The target was polynucleotide kinase, possibly a single domain of the enzyme, and the binder was a nanobody (VHH). The site was a largely helical surface with adjoining loops, where nonpolar side chains lay among charged and polar ones. All structures and outcomes were computed rather than measured, with binding predicted from a model's assessment of the interface.

Target sequence: MKKHKTIFCDIDGTIFKYRKFETYKTTDPEVTDMARERLIDWRNRGHMIILTTARPEDYRAHTIKELASNGIPYDRLIMGIERGPRYLINDMDPGKPGIRAFAFNLNRDEGMSKVIIKEED

Starting nanobody: QVQLQESGGGSVQAGGSLTLSCAASGYTDNLVYSGWFRQAPGKENEGVAAIIISKGKITYADSVKGRFTISRDNAKDTVYLRMNSLKPEDTAIYYCASLAFSPDRGHVIPYWGQGTQVTVSS

This is the structural model for those sequences.
């Protein structure tokens, strides 16, 4: 049986094409290549999706509306994180070798077609 | 909750045509996306064609543009995938997928059909 994973995924520049913050409430986002499809597939495989964004917390209702109207599935939305680099820190399984922290750095707006989540037991 | 049922799969020779159907039932008032995915042996799931209902937009994978057509019959809550000029590399299990907004959950929920086999022989 394959282990279900937790996927942390950025919003602006990753799922939605980049827009200047001051235009969010007056423009409609465009979904990047394969982003929706990747997220649907990962949810179907049983993975948890946590969206993370530097958008401030008082934009939560607006952000939820954009995500829903553009068909973006997720389990949790964490807002108000810092705009700088994001670090994932995790232990390794002491009884079994293997990487438990992965990172993908995408070009802005390139989409998610090359992001592959390996299915391991 | 939404239930999806695919039909129309089968075997066909290269160059042939097939039309897949996906009937949605249950609480279908909040559908925001309907589309098709496929998975060939040893390959990742691939998005094939989709209707973003909330935006009135249709998208296709590059590998199927000009050969496949997605359409939706709103009155029947049914989505179709007409596949023309089929090639052996189109062989896969084809899955219908939908996203529905859940007011109780505050976000969209994905639903996935059981899949229908399409086999294209040379």
């Amino acid at each position: 049986m394959k282990k279900h994973k937790t996927i942390f995924c950025d919003i602006d520049g990753t799922i939605f094409k980049y827009r200047k913050f001051e235009t969010y409430k007056t423009t409609d986002p465009e979904v990047t290549d394969m982003a929706r499809e990747r997220l649907i597939d990962w949810r179907n495989r049983g993975h948890m999706i946590i969206l993370t964004t530097a958008r401030p917390e008082d934009y939560r209702a607006h952000t939820i509306k954009e995500l829903a109207s553009n068909g973006i599935p997720y389990d949790r939305l964490i807002m108000g994180i810092e705009r700088g680099p994001r670090y994932l820190i995790n232990d390794m399984d002491p009884g079994k070798p293997g990487i438990r922290a992965f990172a993908f750095n995408l070009n802005r707006d390139e989409g998610m077609s090359k992001v592959i989540i390996k299915e391991e037991d | 909750q939404v239930q999806l049922q695919e039909s129309g799969g089968g075997s066909v020779q290269a160059g042939g045509s097939l039309t897949l159907s996906c009937a949605a039932s249950g609480y279908t008032d909040n559908l925001v996306y309907s589309g098709w995915f496929r998975q060939a042996p040893g390959k990742e799931n691939e998005g094939v064609a989709a209707i973003i209902i909330s935006k009135g937009k249709i998208t296709y994978a590059d590998s199927v543009k000009g050969r496949f057509t997605i359409s939706r019959d709103n009155a029947k809550d049914t989505v179709y995938l007409r596949m023309n000029s089929l090639k052996p590399e189109d062989t896969a299990i084809y899955y219908c997928a939908s996203l529905a907004f859940s007011p109780d959950r505050g976000h969209v929920i994905p639903y996935w059909g059981q899949g229908t086999q399409v086999t294209v022989s040379s």

Residues were numbered sequentially along each chain, not by an antibody scheme. In the starting model, CDR3 covered target I40, A68 and the loop from G71 to Y74. CDR1 and CDR2 met target R36, and CDR2 also reached target D28 and S69, while the framework lay along the target helix from E37 to R45. Each mutant was made from the running best, initially the starting nanobody, and compared with it.

Y33R, in CDR1, made the modelled interface deteriorate sharply. The tyrosine had rested against target R36 and I40, whereas the mutant could not be placed reliably on the target. Arginine probably suited this spot poorly because it removed an aromatic packing surface and brought a positive charge near R36.

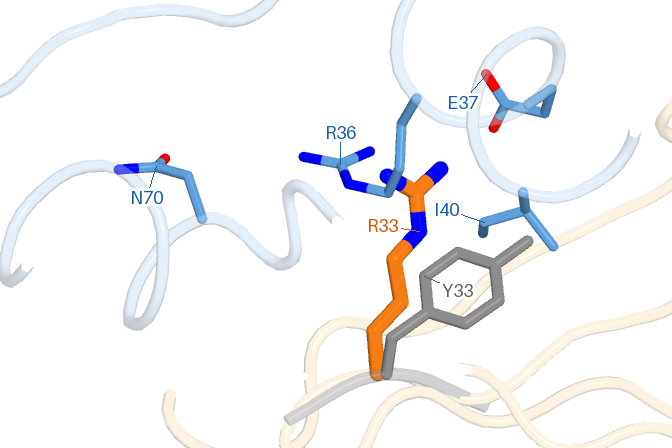
Y33R laid onto the earlier pose, with the old side chain in gray, the new one in orange and target R36, E37, I40 and N70 in blue. The close-ups each come from a single predicted structure, whose polar contacts are dashed; the text follows the consensus of the predictions, so the two can differ.

Y33S together with G106L in CDR3 was expected to hurt greatly. Binder G106 had only grazed target I64 and Y74, and no dependable binding pose emerged for the mutant. Serine may have been too small to replace the ring against target R36 and I40, or leucine may have restricted the loop; the effects could not be separated.

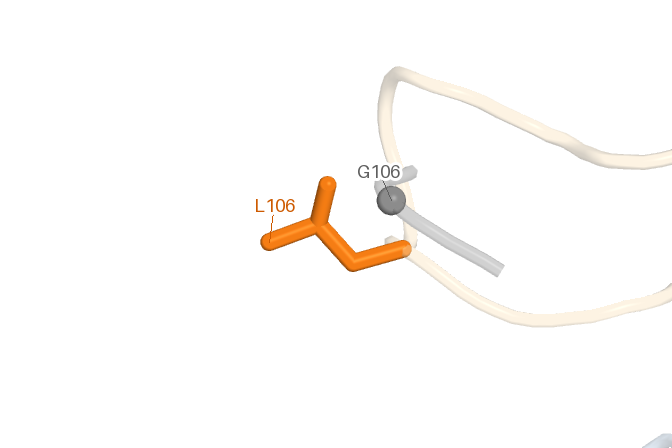
G106L laid onto the earlier pose, with no target residue near enough to be drawn.

With I52Y in CDR2, the modelled interface deteriorated markedly. Isoleucine had lain against target R36, whose long side chain offers a hydrocarbon surface below its charged tip. The mutant's placement was uncertain, perhaps because a rigid ring did not fit where a compact, branched side chain had.

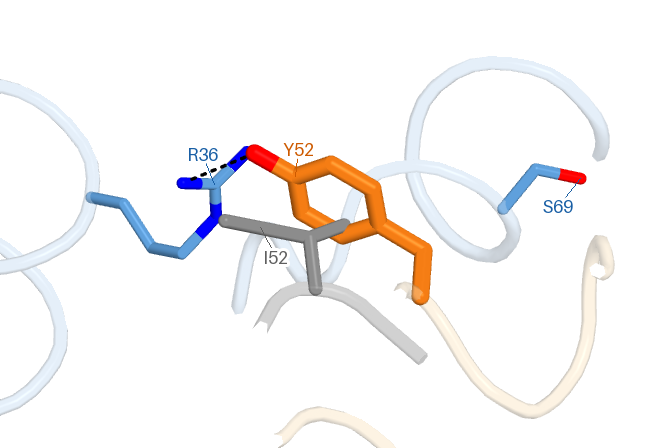
I52Y beside target R36 and S69.

The CDR3 substitution L99W was expected to hurt severely. Leucine had contacted a nonpolar patch formed by target I40, G71 and P73, and tryptophan left the complex without a trustworthy arrangement. Since both residues are hydrophobic, size or shape was the likelier cause.

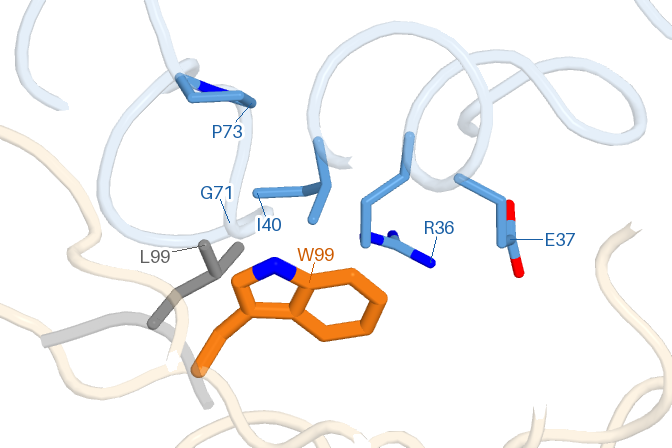
L99W with target R36, E37, I40, G71 and P73.

H107W, further along CDR3, caused a large deterioration of the modelled interface. Histidine had packed against target Y74 and hydrogen-bonded to its backbone, but no contacts could be assigned with confidence to tryptophan. The larger ring system may have been hard to accommodate beside this target loop.

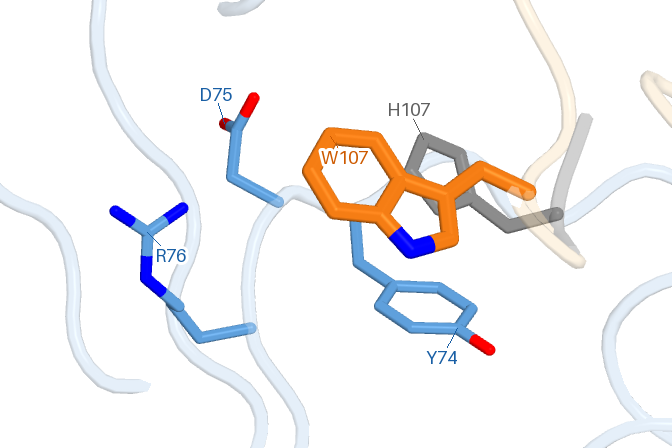
H107W near target Y74, D75 and R76.

The modelled interface deteriorated steeply with I52Q. The isoleucine's contact with target R36 gave way to a poorly defined complex. A flexible, polar amide was presumably a weak replacement for a branched hydrocarbon.

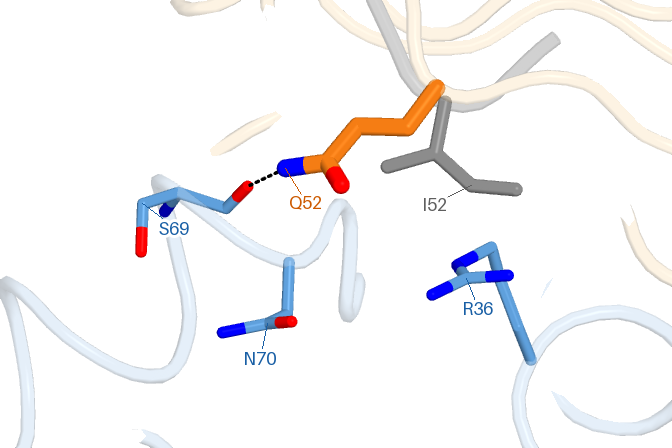
I52Q with target R36, S69 and N70.

K55N, in CDR2, was expected to hurt substantially. Lysine had formed a salt bridge with target D28, and the mutant had no reliable pose. Asparagine is shorter and uncharged, which suggested that the charge pair helped hold CDR2 in place.

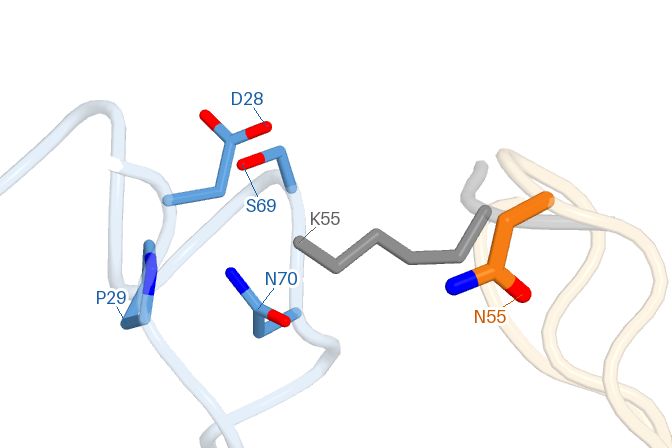
K55N alongside target D28, P29, S69 and N70.

V108L, in CDR3, improved the modelled interface and became the running best. Valine had touched target A68, I72 and P73; leucine kept these contacts and also reached G71. Elsewhere, binder K55 gained packing against target S69. The extra carbon probably let the side chain fill this nonpolar surface more completely.

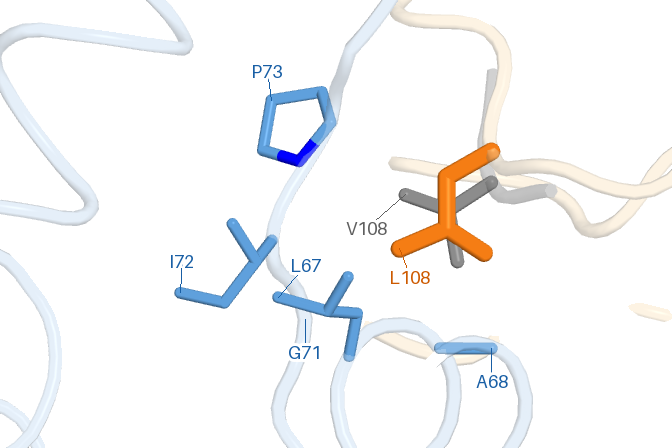
V108L among target L67, A68, G71, I72 and P73.

S54K, in CDR2, left the modelled interface essentially unchanged and was not kept. Serine had touched target S69 and hydrogen-bonded to its backbone, whereas lysine found no lasting partner. Binder Y33 meanwhile gained a hydrogen bond to target E37. Either the S69 bond was dispensable or the new bond offset its loss.

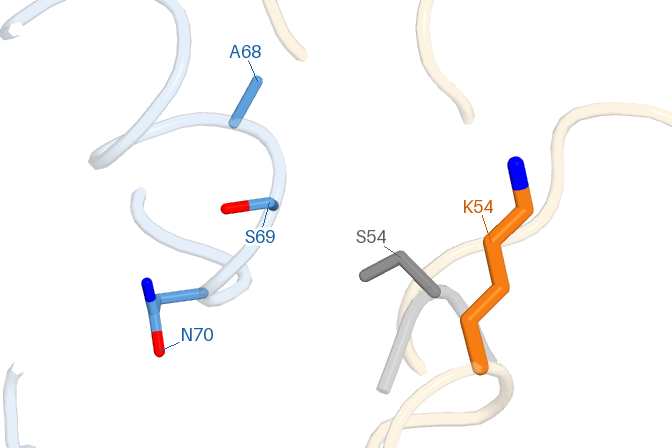
S54K next to target A68, S69 and N70.

Combining L99D with G106S was expected to hurt greatly. The packing of binder L99 on target I40, G71 and P73 had no reliable counterpart in the mutant, whose position was unresolved. Burying a carboxylate on that patch would probably be costly, although the serine at binder position 106 could also have contributed.

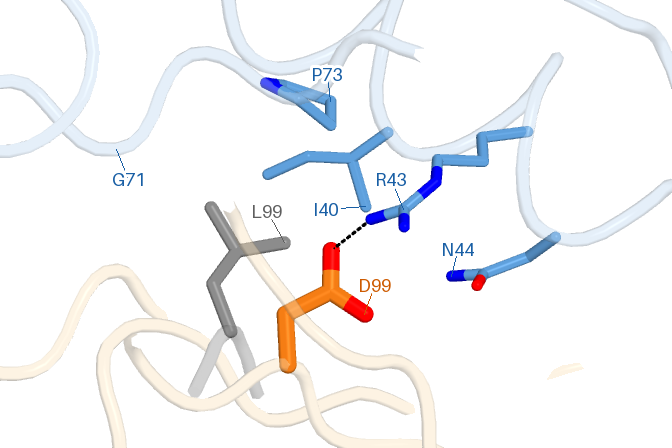
L99D with target I40, R43, N44, G71 and P73.

When Y33Q and L108F were introduced together, the modelled interface deteriorated sharply. The tyrosine had covered target R36 and I40, and the leucine target A68 and G71 to P73, but the mutant could not be docked convincingly. Loss of the CDR1 ring, excess bulk in CDR3, or both could have been responsible.

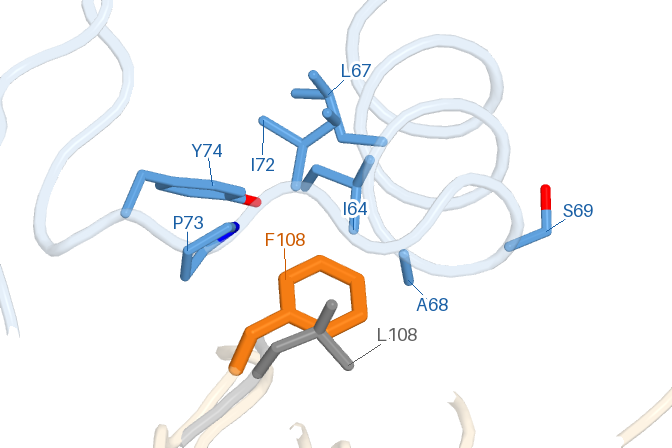
L108F laid onto the earlier pose, near target residues including A68, I72, P73 and Y74.

L99F was expected to hurt by a wide margin. Unlike leucine, phenylalanine gave no well-defined arrangement over target I40, G71 and P73. Even an aromatic ring smaller than tryptophan's appeared to be a poor match for this patch.

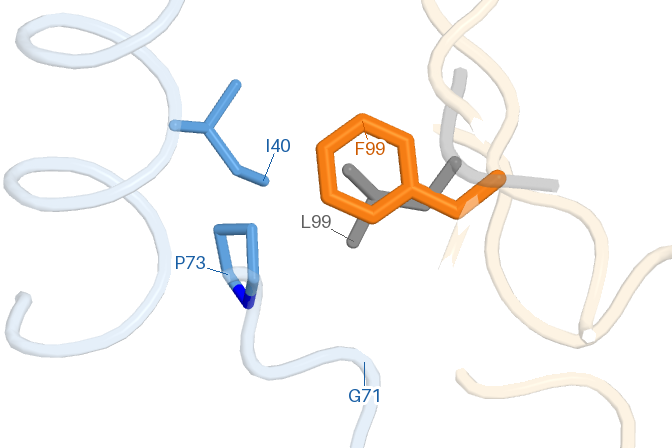
L99F beside target I40, G71 and P73.

S54T paired with H107L improved the modelled interface, and both joined V108L in the running best. Threonine preserved the serine's packing and backbone hydrogen bond at target S69. Leucine gave up the histidine's bond to the backbone of target Y74, but lay against both Y74 and D75. That bond was therefore not essential in this context, consistent with bulk having been the difficulty in H107W. Neither substitution was tested alone, so the gain belonged to the pair.

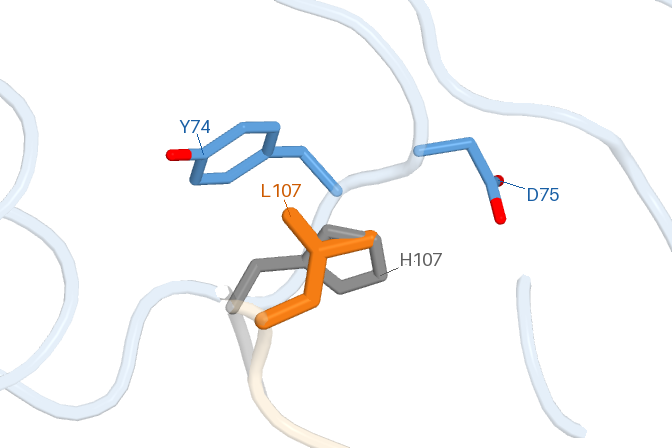
H107L with target Y74 and D75.

L99W, repeated on the new running best, again made the modelled interface deteriorate severely. Leucine had still contacted target I40, G71 and P73, and the tryptophan mutant again lacked a credible pose. The substitutions accumulated elsewhere had apparently made no room for it.

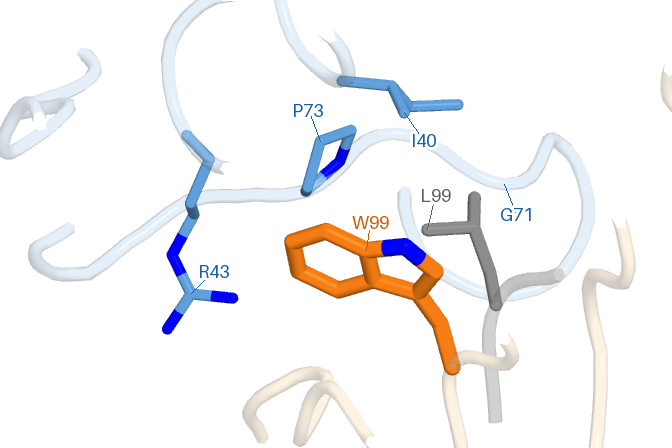
L99W near target I40, R43, G71 and P73.

I52Q was also repeated in this background and was expected to hurt just as it had before, by a large amount. With the isoleucine gone from target R36, the nanobody's placement was once more doubtful, supporting a need for nonpolar packing there.

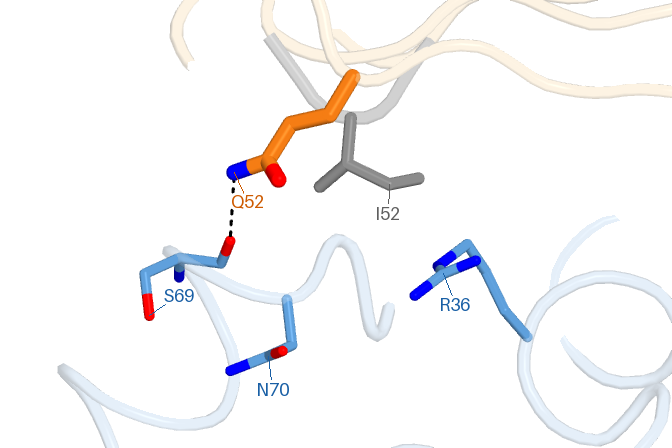
I52Q beside target R36, S69 and N70.

With L99A, the modelled interface deteriorated markedly. Alanine kept no stable contact where leucine had met target I40, G71 and P73. Binder L108 also lost target A68, and binder W112 lost target I40; a new backbone hydrogen bond between binder N45 and target R38 did not compensate. Taken with the aromatic mutants, this suggested that the patch had to be filled without being crowded.

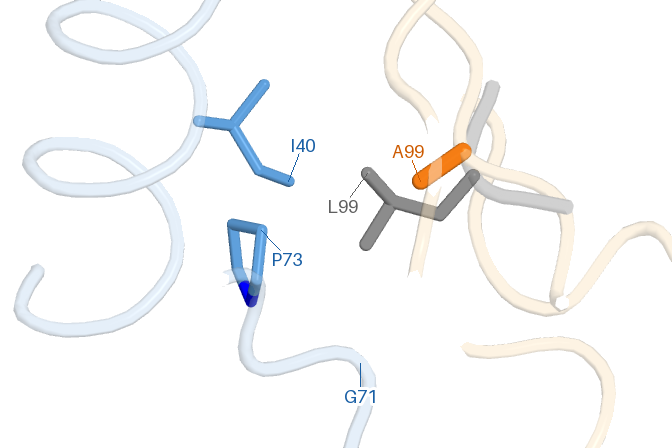
L99A with target I40, G71 and P73.

I52F was expected to hurt strongly. Phenylalanine leaned on target N70 instead of R36, and neighbouring CDR2 contacts came apart. Binder T54 lost its hydrogen bond to target S69, while binder K55 lost both its salt bridge to target D28 and its packing on S69. The ring seemed to displace the loop, implying that shape mattered here as well as hydrophobicity.

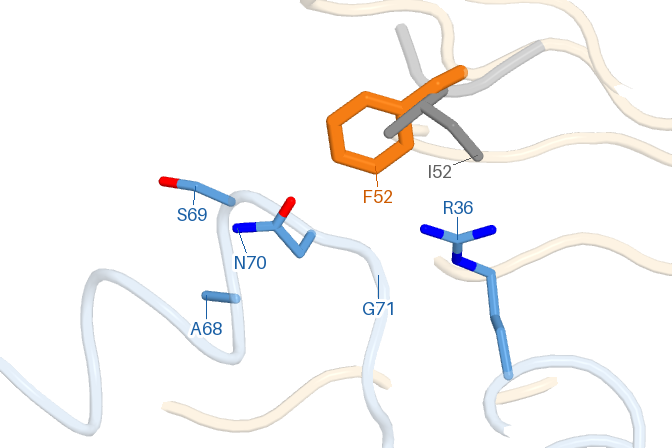
I52F among target R36, A68, S69, N70 and G71.

P110Q, in CDR3, improved the modelled interface and was kept. In the running best, proline had simply rested against target R43. Glutamine hydrogen-bonded to R43 and to the backbone of target I40, and packed against I40 too, although binder L108 lost contact with target P73. The amide can both donate and accept hydrogen bonds, which the proline side chain cannot, and this probably outweighed the lost packing.

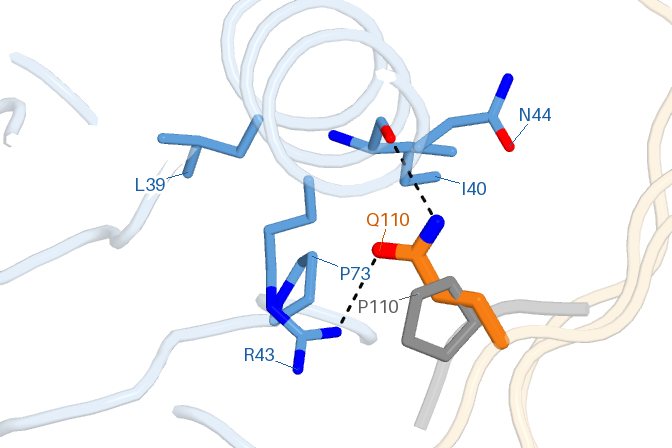
P110Q with target L39, I40, R43, N44 and P73.

The best design overall carried S54T, H107L, V108L and P110Q. Its interface was modelled with confidence and was greatly improved over that of the starting nanobody.

Final nanobody: QVQLQESGGGSVQAGGSLTLSCAASGYTDNLVYSGWFRQAPGKENEGVAAIIITKGKITYADSVKGRFTISRDNAKDTVYLRMNSLKPEDTAIYYCASLAFSPDRGLLIQYWGQGTQVTVSS

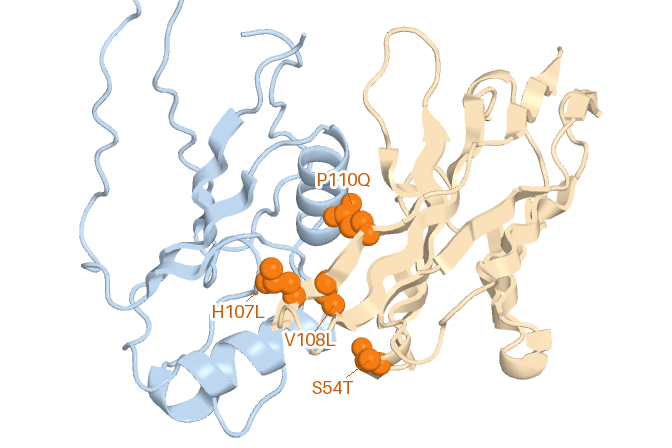
The whole final complex, with the target in pale blue, the binder in pale orange and the side chains that differ from the start as orange spheres.

Against this target, the predictions favored medium-sized aliphatic side chains at the main packing positions: binder L99 on target I40 and G71, binder L108 on target A68, G71 and I72, and binder I52 on target R36. Around these, they favored keeping the ring of binder Y33 over target R36 and I40 and the positive charge of binder K55 opposite target D28, and adding a glutamine at binder position 110 to hydrogen-bond with the target helix. Binder T54 and L107 were favored as a pair, and position 54 also tolerated lysine. Binder F37, E44, N45, F101 and W112 made contacts too, but were never varied, so their preferences remained unknown.

The changes to avoid in the binder, by these predictions, were aromatic rings or alanine at position 99, aromatic rings or glutamine at 52, tryptophan at 107, arginine at 33 and asparagine at 55. Aspartate at 99, phenylalanine at 108, serine or glutamine at 33 and replacements of G106 were disfavored only as parts of double mutants. Overall, predicted binding benefited from closely fitted aliphatic packing bordered by well-placed polar contacts, and not from added aromatic bulk.